# Side-chain substitutions in a minibinder against a Shewanella DUF6980 protein

The site on the DUF6980 domain-containing protein from Shewanella posed a problem of mixed chemistry. A binder had to satisfy the backbone hydrogen bonds of an exposed strand, cover the hydrophobic side chains around it and accommodate charges of both signs nearby. All structures and binding effects described here were computed and would need confirmation by experiment.

Target sequence: MNHCCEQMKSFINNKCDHHVEECAVHLINYSDKFDEYGLIIHDGGTSSITINFCPWCGSRLPTSRREQWFDELGKLGYSEPFEQDIPEKYKSSDWYRV

Starting binder, 88 residues: NKKEKRNQEGGNKVYRIDEDGQKASEKIASILKERYPKYIKKFSGLYDEILKLIDEYKKTTDPKEKEKIFNLIIVLIVTLYVQIIASQ

The two are predicted to dock like this:
Amino acid sequence: MNHCCEQMKSFINNKCDHHVEECAVHLINYSDKFDEYGLIIHDGGTSSITINFCPWCGSRLPTSRREQWFDELGKLGYSEPFEQDIPEKYKSSDWYRV
Amino acid sequence: NKKEKRNQEGGNKVYRIDEDGQKASEKIASILKERYPKYIKKFSGLYDEILKLIDEYKKTTDPKEKEKIFNLIIVLIVTLYVQIIASQ
Repeated sequence: MNHCCEQMKSFINNKCDHHVEECAVHLINYSDKFDEYGLIIHDGGTSSITINFCPWCGSRLPTSRREQWFDELGKLGYSEPFEQDIPEKYKSSDWYRV
Repeated sequence: NKKEKRNQEGGNKVYRIDEDGQKASEKIASILKERYPKYIKKFSGLYDEILKLIDEYKKTTDPKEKEKIFNLIIVLIVTLYVQIIASQ
């Protein structure tokens, strides 16, 4: 996956040499499924706030597809997609990449 | 709440800048102070500026100006995290 700059890649990348969680501070979460960037708030899990600009290079980031994901699945009859057995393409980026 | 359900991933809350930017910024500032109190004291100038921008964000109604302020808040929070990491 190409990201906007090396700093963004570094803080998303969960592997710095040997051990992902131990070697780098995981500051940015990227969801391939939603094409969504978030700053991790370190509340004991991976809760995050979505960001629209890179804090290092200033590039505009893509708008999250999270709402679109729910809307499409809702139209297909999946009102609780986190709990339901949804089509395989919606489990990855496949639903929005052609 | 329908939106509240959607803004999760495996039990982790995802805050949206257009809906929850104020709440998330305040949460991050609170967590930083709780988790890194010695570093917040050491970098108090930077931390105070973050709080100042969060207050300005709250008072701003123009969406374009709110986005600019939010982006500055994020830059400063990231800067503070990097300073803390470098100090450990």

The starting binder paired its first strand with target Ser48 and Thr50, while helices 1, 2 and 5 met the surrounding surface. Each mutant was built on the baseline, the best design up to that point.

## The end of helix 5

Grafting the substitution of binder tyrosine 81 to glutamate onto the starting design improved its predicted grip. The tyrosine had rested against target Leu27 and His42, whereas the glutamate kept only Leu27. Elsewhere, binder Ile85 reached target Leu27, binder Ile28 reached target Leu39, and binder Lys27 formed a salt bridge with target Asp43. Removing the ring may have let the helices settle more closely. This mutant became the baseline.

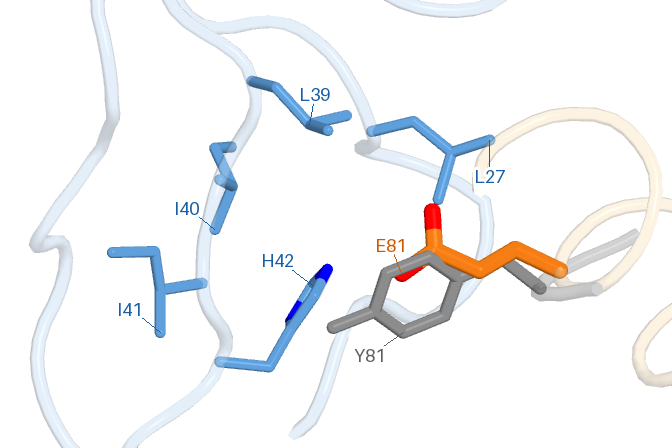
Binder tyrosine 81 to glutamate near target Leu27 and His42, with the old side chain gray, the new one orange and target residues blue. The close-ups each come from a single predicted structure, whose polar contacts are dashed; the text goes by what most predictions agree on, which may be fewer bonds.

The mutant combining binder glutamate 81 to tyrosine with isoleucine 85 to leucine showed poorer predicted binding. Tyr81 regained target His42, but Leu85 held only target Val25, losing Leu27, and binder Ile28 left target Leu39. Restoring the tyrosine could have accounted for the decline, so the leucine's share was unclear. Glu81 and Ile85 were kept.

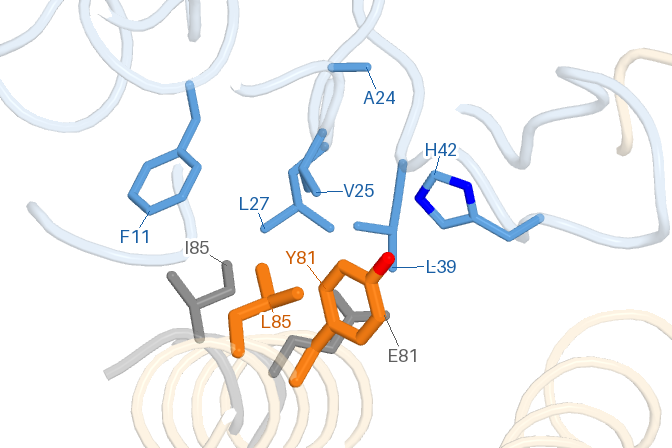
Binder glutamate 81 to tyrosine and isoleucine 85 to leucine, with target Val25, Leu27 and His42.

## The paired strand and its flanks

Changing binder tyrosine 15 to glutamate and alanine 24 to lysine gave a severely impaired binder in the model. The strand's tyrosine had covered target Ile41 and Ile49. Glutamate lay against target Ser47 instead, and its backbone stayed paired with target Ser48 but lost Thr50. Lys24, in helix 2, still touched target Ile49. Uncovering the isoleucines was a plausible cause, although the substitutions were not separated, and neither was retained.

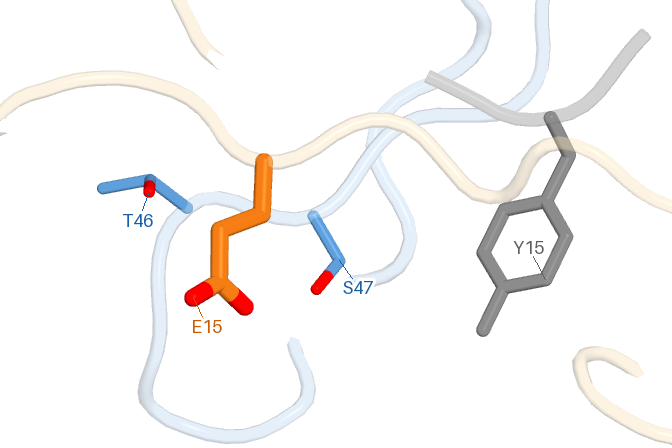
Binder tyrosine 15 to glutamate near target Thr46 and Ser47, with the old binder laid onto the new pose.

Predicted affinity after binder glutamate 67 to serine stood level with the baseline. This helix 5 glutamate had only grazed target Asn52, Phe53 and Arg60, and the shorter serine made no lasting contact. There was apparently little to lose in this pose, and Glu67 stayed.

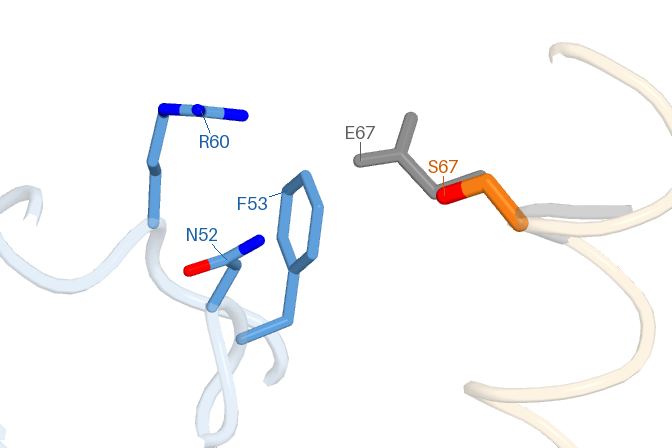
Binder glutamate 67 to serine, with target Asn52, Phe53 and Arg60.

Introducing binder asparagine 7 to glycine left the modelled grip essentially unchanged. Both residues, in helix 1, merely brushed target Arg66, suggesting that the amide contributed little. Binder Glu9 also lost its salt bridge to target Lys33 without evident cost. The baseline was kept.

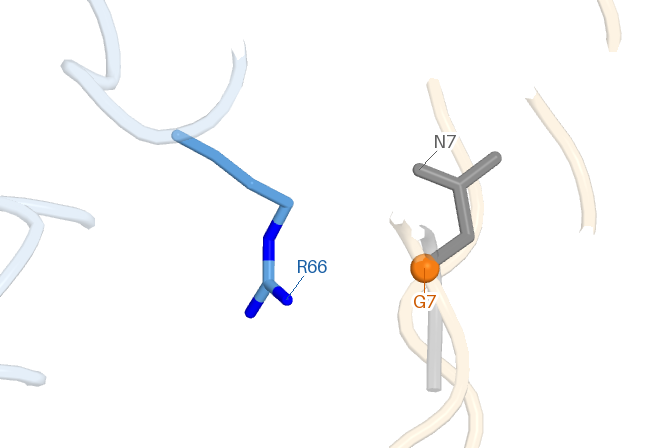
Binder asparagine 7 to glycine beside target Arg66.

The mutant with binder isoleucine 17 to phenylalanine and arginine 35 to lysine showed better predicted binding. Just beyond the strand, Ile17 had leaned on target Thr50 and Asn52. Phe17 kept Asn52 and hydrogen-bonded to Thr50 through its backbone. In helix 2, Lys35 gave up the arginine's salt bridge to target Glu22 and its hydrogen bond to the target His42 backbone. Meanwhile, binder Ile31 reached His42 and binder Glu67 bonded to Asn52. Better seating at the strand's end may have outweighed the losses, but neither substitution could be credited alone. Both entered the baseline.

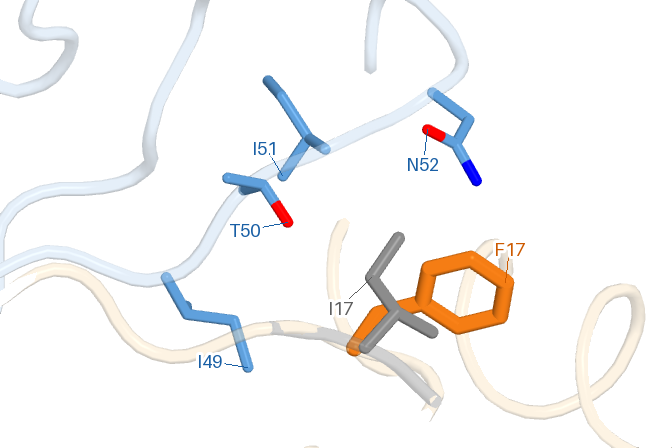
Binder isoleucine 17 to phenylalanine, with target Ile49, Thr50, Ile51 and Asn52.

Binder glutamine 8 to arginine yielded an equivalent binder by prediction. The glutamine, in the loop before the strand, had skimmed target Phe82. Arg8 made a backbone hydrogen bond to target Arg66, but binder Val14 lost contact with that same residue, perhaps cancelling any gain. Gln8 was retained.

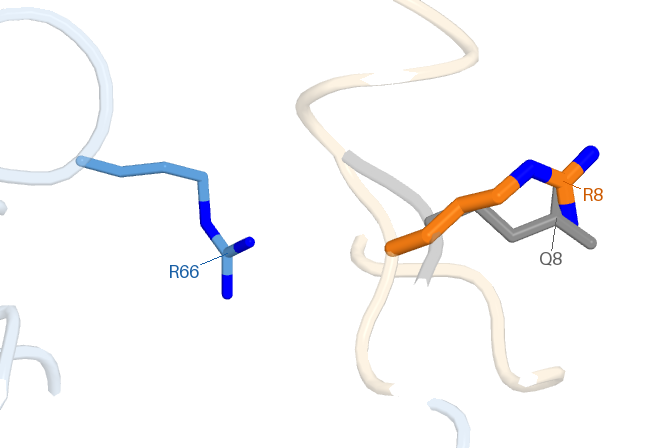
Binder glutamine 8 to arginine beside target Arg66.

Computed affinity after binder tyrosine 15 to serine and lysine 35 to tyrosine fell far below the baseline. Ser15 preserved the backbone pairing with target Ser48 and Thr50 but no longer covered Ile41 and Ile49, and binder Phe17 lost its contacts. Tyr35 exchanged a faint touch on target His42 for packing and a hydrogen bond at target Asp43. As with Glu15, the decline accompanied loss of the ring, suggesting that pairing alone was insufficient. The pair was discarded.

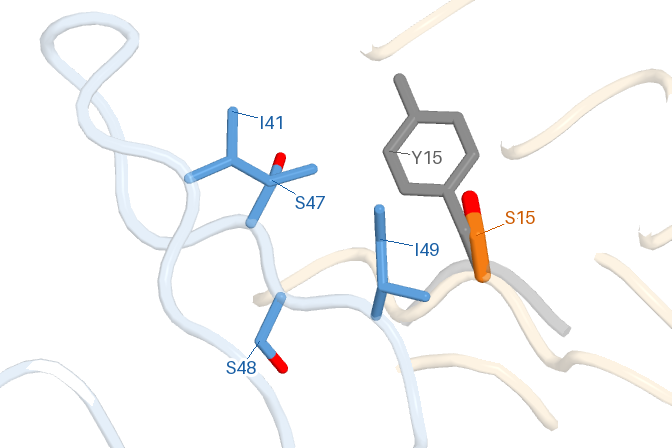
Binder tyrosine 15 to serine, with target Ile41, Ser47, Ser48 and Ile49.

## Loops and helix faces around the strand

Adding binder asparagine 12 to arginine and isoleucine 28 to lysine did not appreciably alter the predicted grip. Arg12 replaced the asparagine's hydrogen bond to target Thr46 with one to its backbone. Ile28 had covered target Leu39 and Ile41, while Lys28 kept Ile41 and bonded to target His42 and the backbones of Ile40 and Ile41. These polar gains may have been offset as binder Tyr15 left target Ile49 and binder Ile74 left Leu39. Neither substitution was adopted.

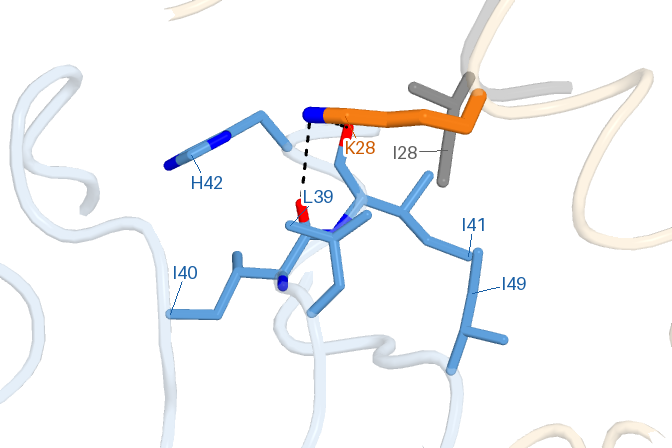
Binder isoleucine 28 to lysine, with target Leu39, Ile40, Ile41 and His42.

The binder valine 75 to isoleucine mutant showed unchanged binding in the calculation. Both branched side chains, in helix 5, sat against target Pro55, and the added carbon found no new partner. Val75 remained.

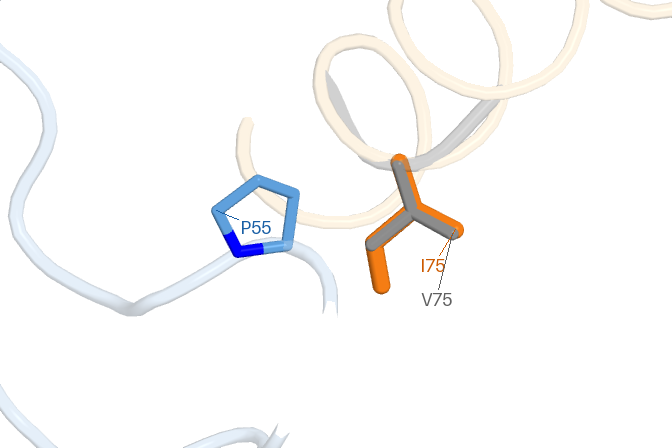
Binder valine 75 to isoleucine against target Pro55.

With binder arginine 16 to phenylalanine and isoleucine 31 to lysine, the predicted verdict was an equivalent binder. Phe16 removed a positive charge close to target Arg66 and nestled against target Thr50, Ser64 and Arg66. Lys31 kept the isoleucine's contact with target Asp43 but lost His42. A gain at one position might have masked a loss at the other. The baseline stood.

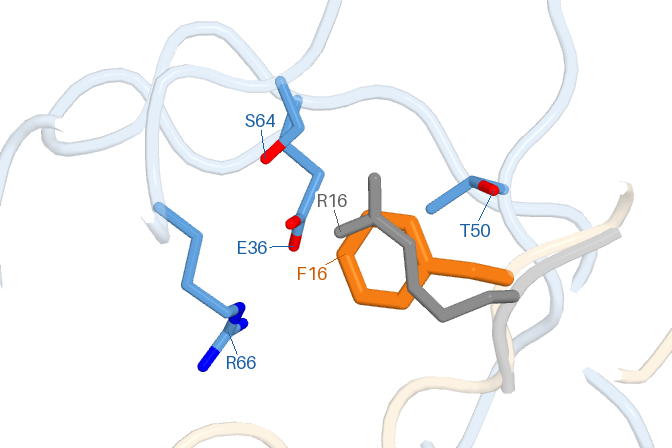
Binder arginine 16 to phenylalanine, with target Glu36, Thr50, Ser64 and Arg66.

Modelled affinity after binder glutamine 8 to glycine and alanine 24 to proline roughly matched the baseline. Gly8 stayed marginal to target Phe82, and Pro24 met target Ile49 as alanine had. Proline can disrupt a helix, but here it preserved a small nonpolar contact. Neither change was carried forward.

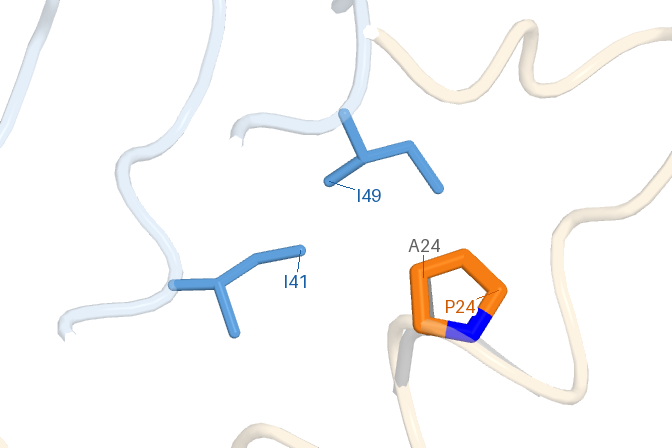
Binder alanine 24 to proline near target Ile41 and Ile49.

## Helix 5 and the adjoining loops

Grafting binder glutamine 8 to methionine and glutamate 67 to tryptophan onto the baseline loosened its predicted grip. Met8 remained peripheral to target Phe82. Binder Glu67 had by now acquired a hydrogen bond to target Asn52 and a salt bridge to target Arg60. Tryptophan lost both, lying against Asn52 and Phe53, while binder Phe17 lost its hold on target Thr50 and Asn52. Since serine had been tolerated on an earlier baseline, crowding by the indole seemed a likelier explanation than lost charge alone. The mutant was set aside.

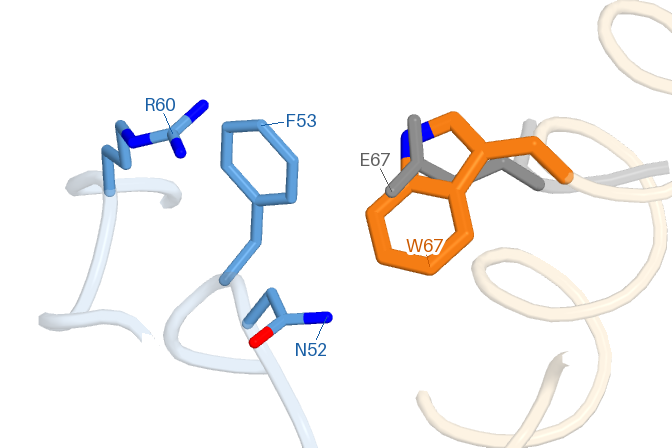
Binder glutamate 67 to tryptophan, with target Asn52, Phe53 and Arg60.

The mutant carrying binder valine 82 to phenylalanine and isoleucine 85 to valine showed much poorer predicted binding. Position 82 contacted target Phe11 before and after. Ile85 had spanned target Ala24, Val25 and Leu27, but the shorter valine reached only Val25. Distant binder Lys5 also lost its salt bridge to target Glu80. Reduced hydrophobic coverage, excess bulk at position 82 or both could have been responsible. Val82 and Ile85 were kept.

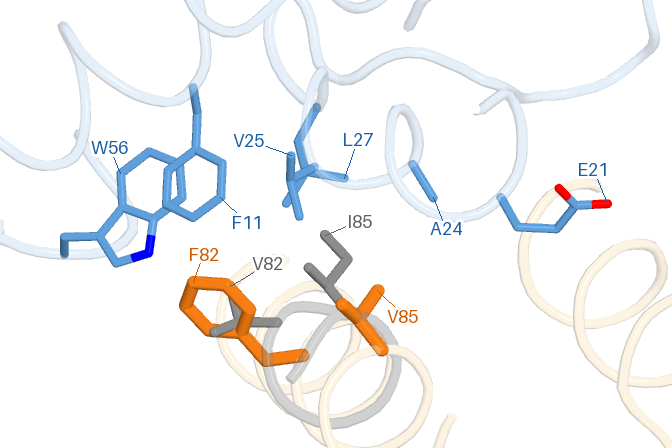
Binder valine 82 to phenylalanine and isoleucine 85 to valine, with target Phe11, Ala24, Val25 and Leu27.

Binder phenylalanine 17 to leucine, together with phenylalanine 70 to tyrosine, produced a greatly impaired binder by prediction. Leu17 made only glancing contact with target Thr50 and Asn52, without the backbone hydrogen bond. Phe70 had rested on target Ile49, whereas Tyr70 left it and bonded to the Thr50 backbone. The added hydroxyl may have drawn the ring off its hydrophobic partner, though the leucine's effect was not separable. The baseline was unchanged.

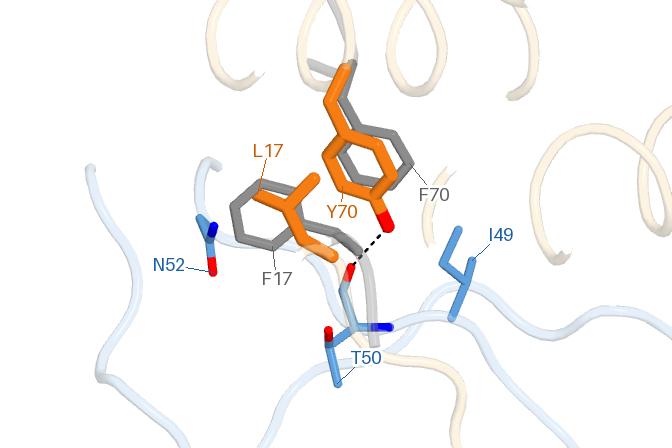
Binder phenylalanine 17 to leucine and phenylalanine 70 to tyrosine, with target Ile49, Thr50 and Asn52.

## The strand and its entry loop

Expected affinity after binder glycine 11 to alanine was about level with the baseline. Glycine had skirted target Thr46, and alanine skirted both Thr46 and Ser47. The methyl group probably buried too little surface to matter, and Gly11 stayed.

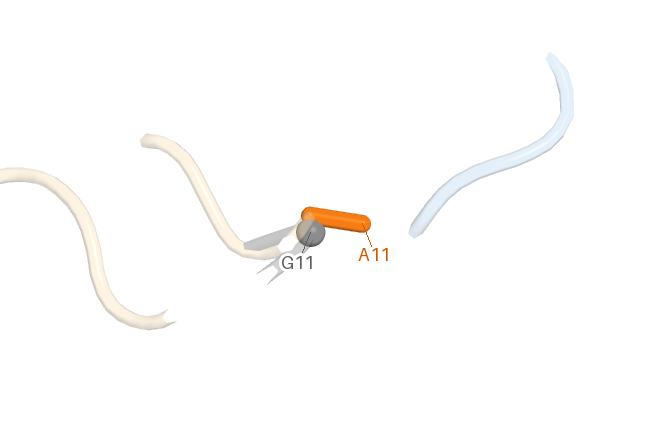
Binder glycine 11 to alanine, with no target residue close enough to be drawn.

Introducing binder glutamine 8 to histidine left the computed grip much as before. Histidine, like glutamine, scarcely met target Phe82, consistent with a position outside the core interface. It was not adopted.

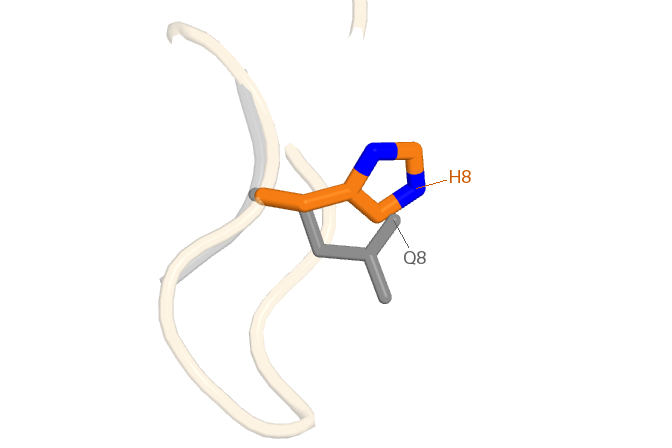
Binder glutamine 8 to histidine, with no target residue near enough to appear.

The mutant with binder tyrosine 15 to tryptophan and phenylalanine 17 to lysine showed essentially unchanged predicted binding. Trp15 covered target Ile41 and Ile49 as tyrosine had, added contact with Ser48 and maintained the strand pairing. Lys17 kept target Asn52 but lost the backbone bond to Thr50. Another aromatic side chain thus appeared acceptable at position 15, and Phe17 dispensable in its company. The baseline was retained.

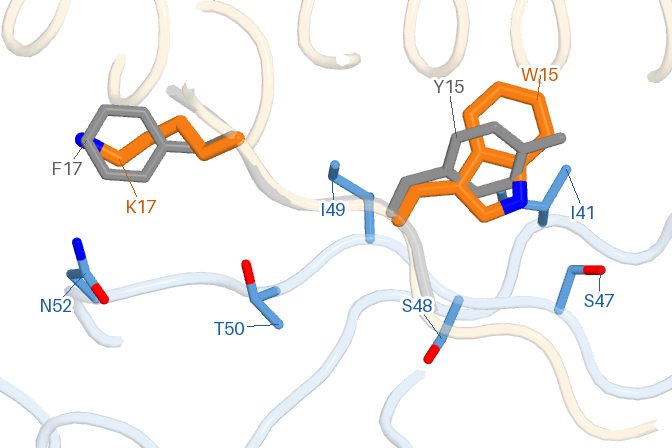
Binder tyrosine 15 to tryptophan and phenylalanine 17 to lysine, with target Ile41, Ser48, Ile49, Thr50 and Asn52.

## The interface as a whole

The best design carried binder tyrosine 81 to glutamate, isoleucine 17 to phenylalanine and arginine 35 to lysine. It was predicted to bind better than the starting design, with a confidently modelled interface.

Final binder: NKKEKRNQEGGNKVYRFDEDGQKASEKIASILKEKYPKYIKKFSGLYDEILKLIDEYKKTTDPKEKEKIFNLIIVLIVTLEVQIIASQ

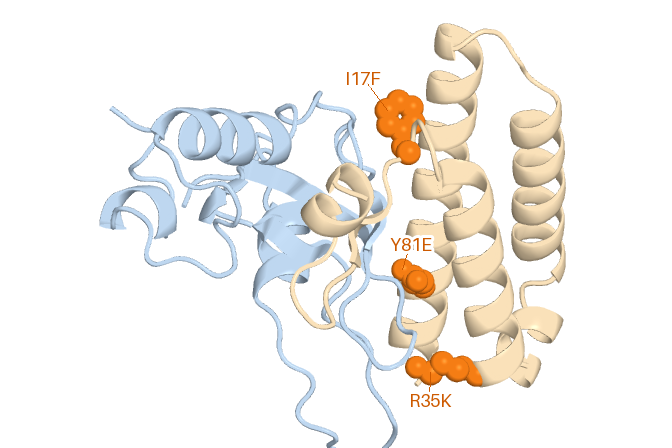
The final complex, with the target pale blue, the binder pale orange and side chains differing from the start as orange spheres.

The predictions favored a binder strand paired with target Ser48 and Thr50, with a large aromatic residue at position 15 covering target Ile41 and Ile49. They also favored a nonpolar helix 5 face, with binder Phe70 on target Ile49, Val82 on Phe11, Ile85 across Ala24, Val25 and Leu27, and a branched residue at 75 on Pro55. Glutamate was preferred to tyrosine at binder position 81, and Phe17 with Lys35 to the original pair. Binder positions 7, 8 and 11 offered little predicted gain.

The features to avoid, each seen only in double mutants, were a small polar or acidic residue at binder position 15, tryptophan at 67, Tyr70 with Leu17, and Phe82 with Val85. Overall, the predictions favored keeping the target's hydrophobic side chains covered over adding hydrogen bonds at their expense.